# Designing a minibinder against a DUF3783 protein

The target was a DUF3783 domain-containing protein from Lachnospiraceae.

Target sequence: MEKILLFHGDTETERKVRNVANRLKMNMTSMSDPDPDSLLEDLAQGREVSQDVSANPEASLLLFCGLREKRLDKLLFELRREEVTVEYKAILTPVNRTWTLRHLCLEMQREKAAISRKS

Starting binder sequence: MSDRKVKVKIRYWDELSEEQKKVIEEVIEKKVEELIREAEEKGLTKQRYLLSNPAVDVVIEIE

All structures and binding changes came from computer predictions for each variant, not from measurements.

## The binder's outer strands and nearby sites

Step 1 introduced R4->Y and V59->T, and the model estimated that they boosted binding. Loop position 4 had no stable contact before or after. On strand 3, valine had rested against target L72, which the more polar threonine only grazed. Binder R11 gained contact with target L76, while binder K9 lost its salt bridge to target E69. These shifts did not explain the gain, but the variant became the incumbent, the best design so far.

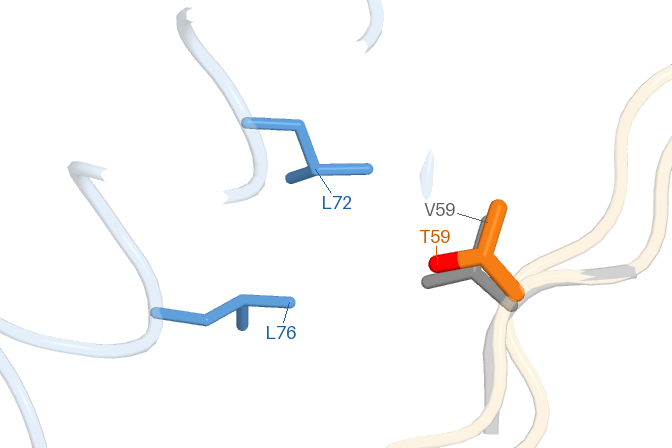
V59->T beside target L72 and L76, with the old side chain gray, the new one orange and target residues blue. Only one of the repeated predictions is pictured each time, with dashes for its possible hydrogen bonds; the text goes by what most predictions agree on, which may be fewer bonds.

In step 2, the Y12->D and E38->Y variant, predicted recognition of the target was poorer than the incumbent's. The aspartate on strand 1 formed a salt bridge with target R80, but binder E15 lost its own, so an aromatic ring may have been given up for no net electrostatic benefit. Helix position 38 still touched target V95. Neither mutation was kept.

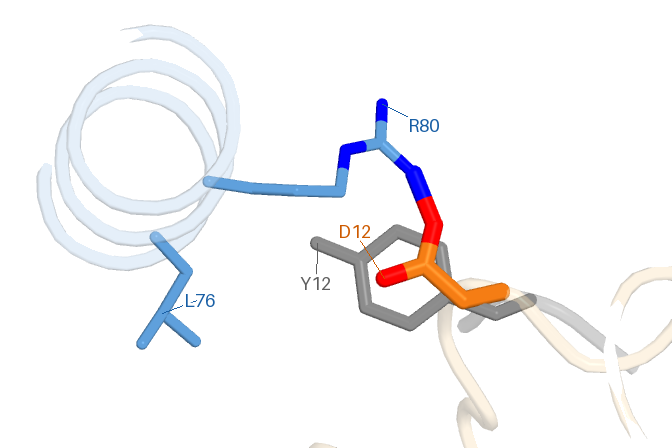
Y12->D with target L76 and R80.

With R11->I and S52->Q installed in step 3, the design was predicted to be a far inferior binder and was dropped. Isoleucine on strand 1 lost the arginine's salt bridge to target D73 and its contact with target L76. On strand 2, glutamine replaced the serine's hydrogen bond to target K89 with one to that residue's backbone, and reached target Y88. Either change could have been responsible.

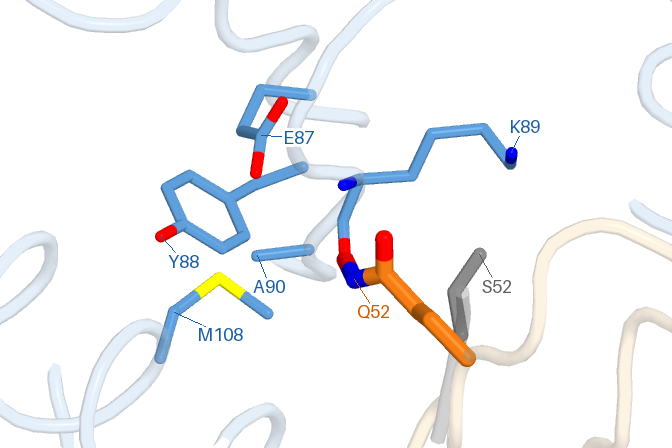
S52->Q near target Y88, K89 and A90.

Step 4 combined E15->H, E38->Q, L51->F and D57->N; computed binding was greatly diminished. Removing the acids at loop position 15 and strand position 57 erased salt bridges to target R80 and K89, respectively, and binder Q38 scarcely reached target V95. The phenylalanine on strand 2 added contact with target I115. Lost charge pairing was a plausible cause, and the incumbent stood.

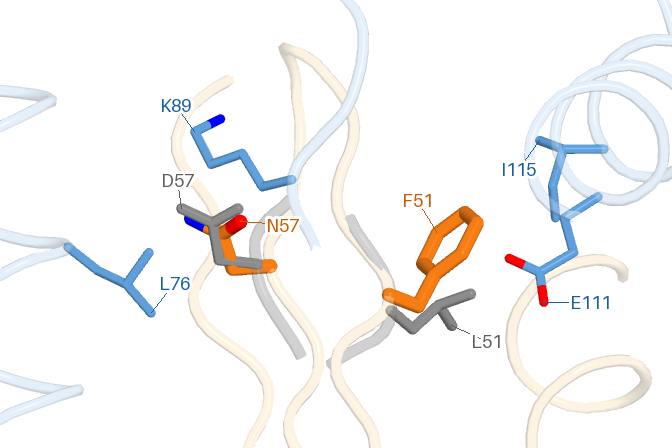
L51->F and D57->N among target L76, K89, E111 and I115.

## The binder's helix, loops and strand 2

For step 5, V23->I and I24->V, the forecast was essentially unchanged binding. Helix position 23 stayed against target I115 but left target K118, while position 24 lost a marginal contact. Binder E26 gained a salt bridge to target R117, perhaps offsetting those losses. The pair was not carried forward.

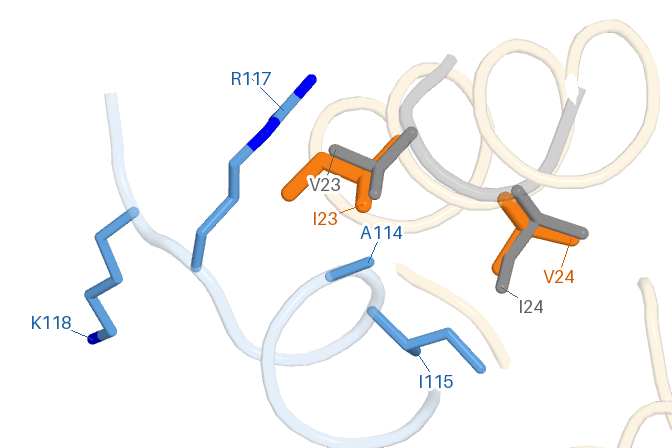
V23->I and I24->V near target A114, I115, R117 and K118.

In step 6, the model estimated that W13->F and Q47->L improved binding. Glutamine on strand 2 had only brushed target V95, whereas leucine settled against it, and binder L44 met target P94. A nonpolar side chain probably suited this hydrophobic target loop better than an amide. Neither ring at loop position 13 made a stable contact, although a contribution could not be excluded. This design became the incumbent.

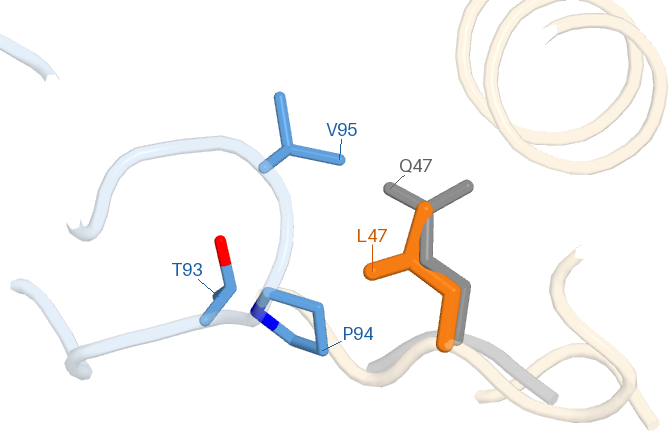
Q47->L beside target T93, P94 and V95.

In the K9->D, R11->I, K42->S and R48->K variant of step 7, modelled recognition was poorer. Binder positions 9 and 11 lost their salt bridges to target D73, which now faced a like charge in D9. The serine withdrew from target V95, and lysine failed to reproduce the hydrogen bond from binder R48 to the backbone of target L67. Repulsion and lost anchoring were both likely costs, and the set was discarded.

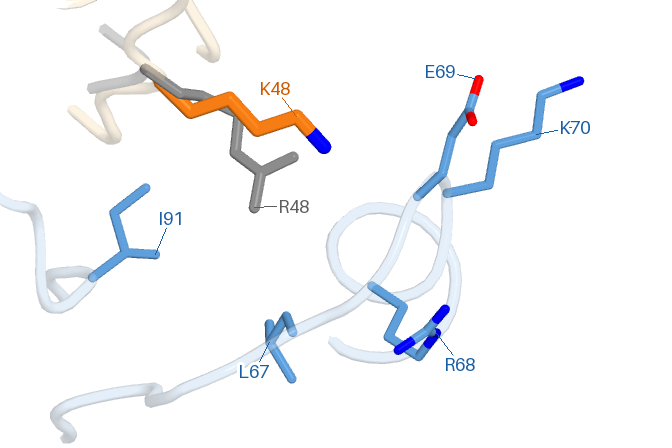
R48->K near target L67, R68, E69 and I91.

With M1->G and A55->Y in step 8, the design was expected to be a roughly equivalent binder. Both sites lay in loops: position 1 made no lasting contact, and position 55 merely skimmed target R80 with either side chain. The incumbent was retained.

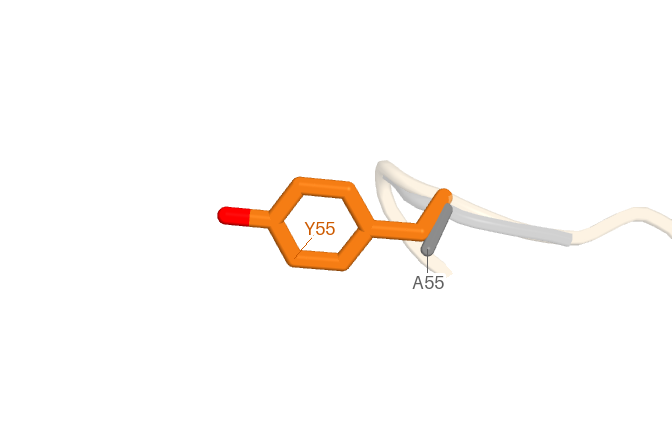
A55->Y, with no target residue close enough to be drawn.

Step 9 brought together D14->G, K42->M, L51->I and A55->Y; predicted binding was enhanced, and all four entered the incumbent. Methionine kept the helix's contact with target V95, and isoleucine stayed against target E111 while leaving target I115. Neither loop substitution touched the target steadily. Around target R80, binder F13 took over from Y12, and the backbone of binder N53 gained a hydrogen bond. Binder K9 regained target E69, while binder R11 lost its contacts. Glycine may have let its loop rearrange, and the beta-branched isoleucine may have favored the strand.

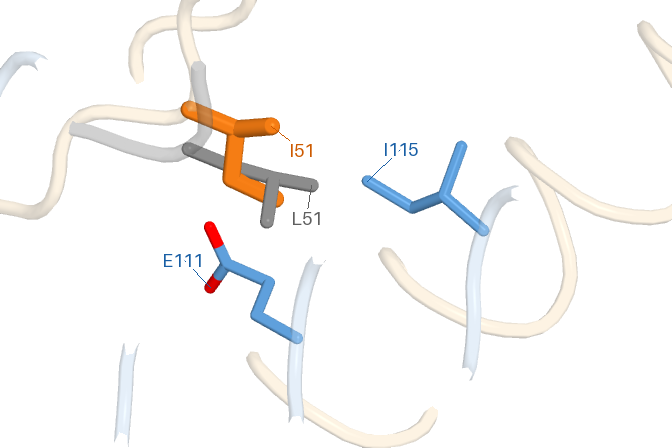
L51->I beside target E111 and I115.

## The target's strand and the surfaces flanking it

For step 10, the prediction was that F13->D, L47->A, N53->F and P54->A weakened binding severely. Aspartate formed a salt bridge with target R80, but position 53 lost its backbone hydrogen bond there as phenylalanine met target I115. Alanine at 47 no longer reached target V95, and alanine at 54 lost a faint contact with target R80. As in step 2, a new salt bridge did not rescue the variant, which was rejected.

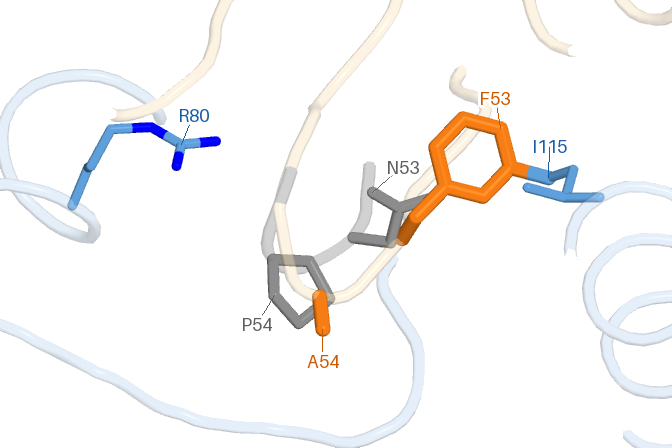
N53->F and P54->A with target R80 and I115.

Step 11 introduced K7->D, K9->R, V23->H and L50->F, which the model estimated to diminish binding greatly. On strand 1, arginine preserved the salt bridges of position 9, but aspartate turned attraction to target E69 into repulsion. Histidine traded contact with target I115 for a hydrogen bond to the backbone of target A114. Binder L50 had nestled among target F64, L76, K89, A90 and I91; phenylalanine lost F64, suggesting a poorer fit to this largely hydrophobic pocket. None was kept.

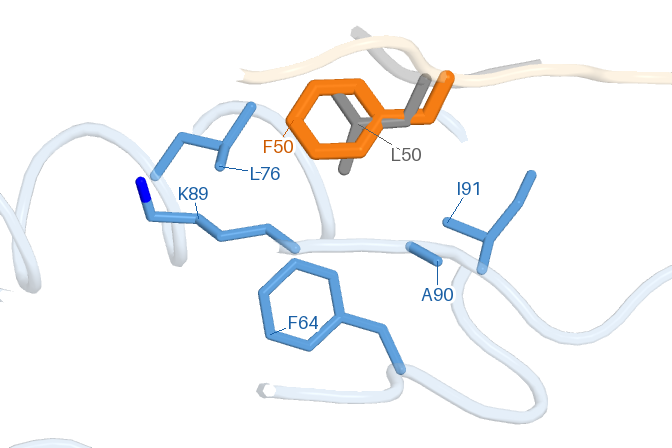
L50->F among target F64, L76, K89, A90 and I91.

In step 12, the M42->K and Y55->A variant, computed recognition about equalled that of the incumbent, which stayed. Lysine, with its long aliphatic stem, lay against target V95 as methionine had, and position 55 remained out of contact. Because these reversions undid half of step 9, that earlier gain probably came from D14->G, L51->I or both.

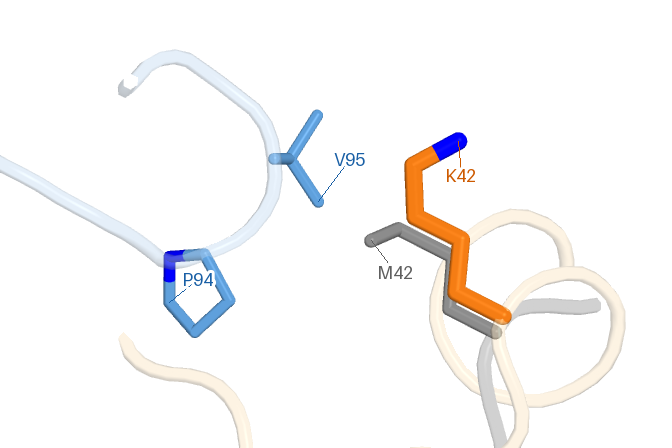
M42->K beside target P94 and V95.

With K9->N and T59->I installed in step 13, the design was modelled as a comparable binder and was not adopted. Asparagine exchanged salt bridges to target E69 and D73 for a hydrogen bond to E69, while isoleucine restored packing against target L72. The effects may have cancelled, or both may have been small.

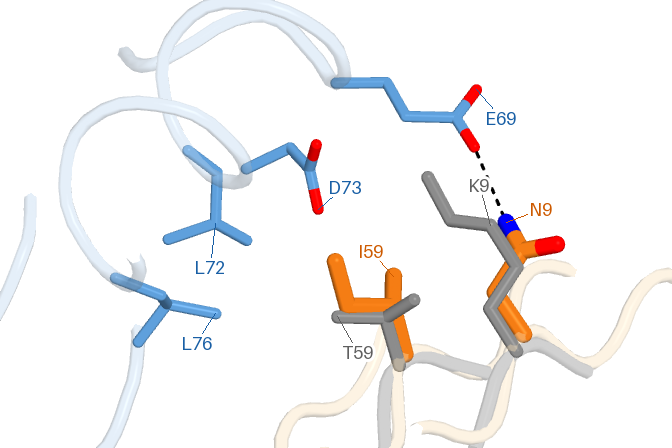
T59->I and K9->N near target E69, L72, D73 and L76.

## The regions around target R80, E111 and I115

Step 14 combined F13->V, V23->I, D57->H and E61->Y; predicted binding was diminished. Target R80 lost both the ring of binder F13 and its salt bridge with binder D57, which had paired with target K89 in earlier designs. Isoleucine added contact with target R117, and tyrosine on strand 3 removed a like charge near target E69 while hydrogen bonding to target D73. The losses at R80 apparently outweighed these gains, and the incumbent held.

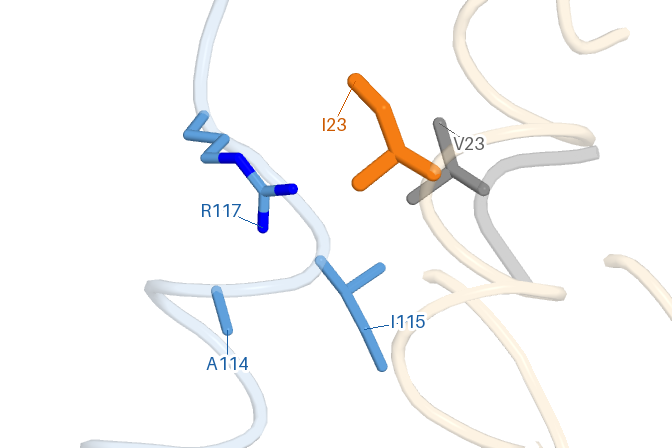
V23->I with target A114, I115 and R117.

For step 15, the expectation was that Y49->N and N53->Y left binding about the same. On strand 2, position 49 gave up its packing and hydrogen bond with target E111. The new tyrosine supplied both, also reaching target Y88, K112 and I115 and keeping the backbone bond to target R80. One tyrosine seemed to substitute for the other, and the incumbent was unchanged.

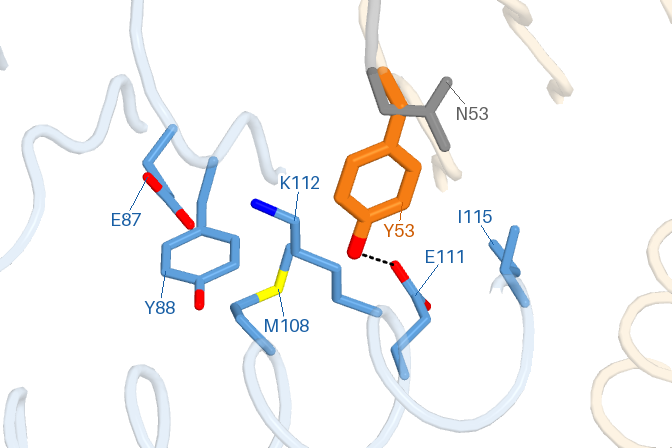
N53->Y among target Y88, E111, K112 and I115.

In step 16, the model estimated that V23->F and D57->L sharply reduced binding. Phenylalanine lay against target R117 instead of I115, and binder V27 lost target A114, as though the ring had displaced the helix. Leucine touched target L76 but could not replace the salt bridge to target R80, and the backbone bond from binder N53 also disappeared. Both mutations were discarded.

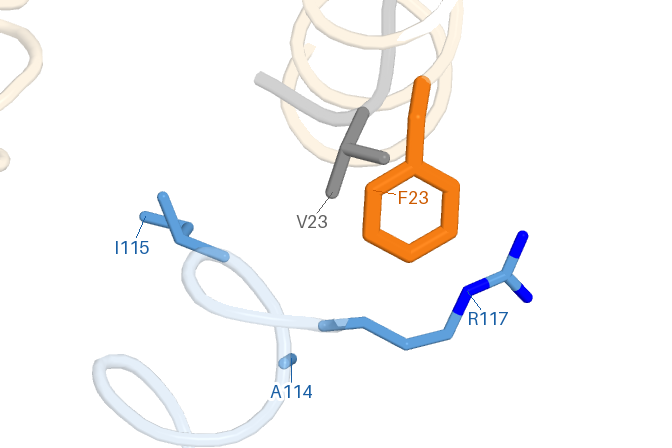
V23->F beside target A114, I115 and R117.

In the F13->L and V23->I variant of step 17, predicted recognition was poorer, so the incumbent remained. Leucine still touched target R80, and isoleucine touched target I115 and R117, but binder N53 again lost its backbone bond. Since V23->I had been tolerated in step 5, suspicion fell on the missing aromatic ring, although neither step isolated a mutation.

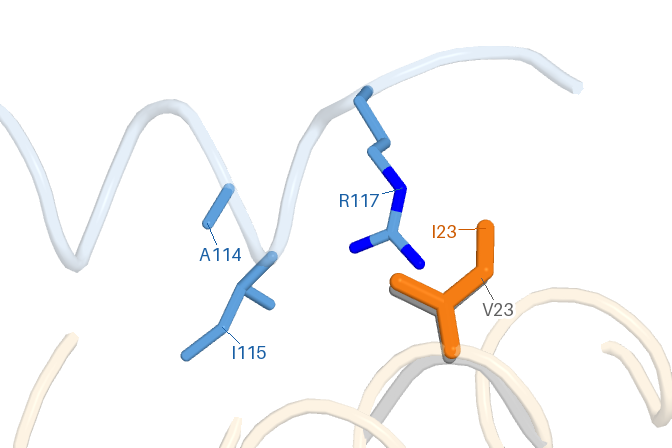
V23->I near target A114, I115 and R117.

With L44->I and I51->N in step 18, the design was computed to be a much weaker binder and was set aside. Loop position 44 kept its contact with target P94, while position 51 exchanged packing against target E111 for a hydrogen bond. The asparagine was the likelier cause, since an amide is costly to desolvate and favors strands less than isoleucine does.

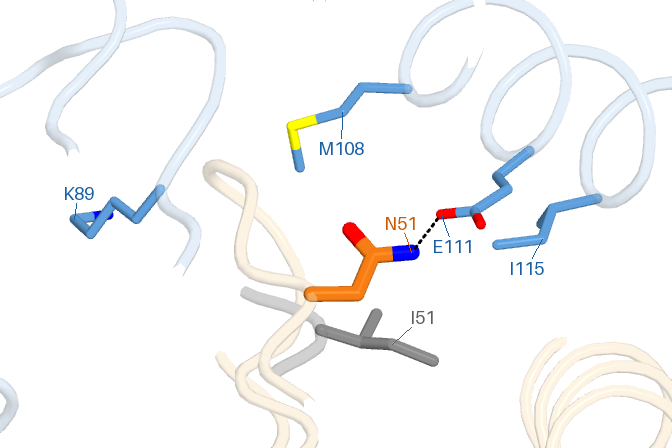
I51->N among target K89, M108, E111 and I115.

## The whole interface

The best design was the incumbent from step 9, predicted to bind far better than the start. It carried R4->Y, W13->F, D14->G, K42->M, Q47->L, L51->I, A55->Y and V59->T.

Final binder sequence: MSDYKVKVKIRYFGELSEEQKKVIEEVIEKKVEELIREAEEMGLTKLRYLISNPYVDVTIEIE

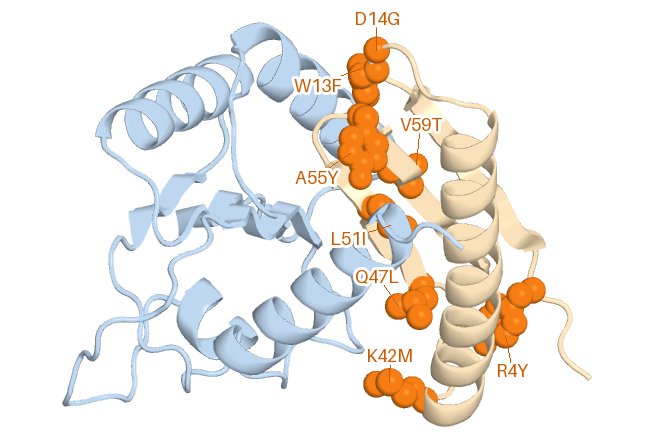
The final complex, with the target pale blue, the binder pale orange and side chains that differ from the start as orange spheres.

Because mutations always came in groups, the preferences at single positions remained inferences. The predictions favored an interface built on binder strand 2, with aliphatic side chains at L47 against target V95, at L50 in the pocket around target F64, and at I51 against target E111. Binder R48, Y49 and S52 supplied hydrogen bonds, although a tyrosine at 53 seemed able to replace Y49.

Around that strand, they favored compact nonpolar residues at helix positions 23 and 27 facing target I115, and basic residues on strand 1 facing target E69 and D73. Target R80 was best served by a phenylalanine at binder position 13, an acid at 57 and the backbone of 53.

The predictions disfavored designs with acids at binder positions 7 or 9, aromatic rings at 23 or 50, a truncated side chain at 47, a polar one at 51, or any tested replacement of F13 or D57.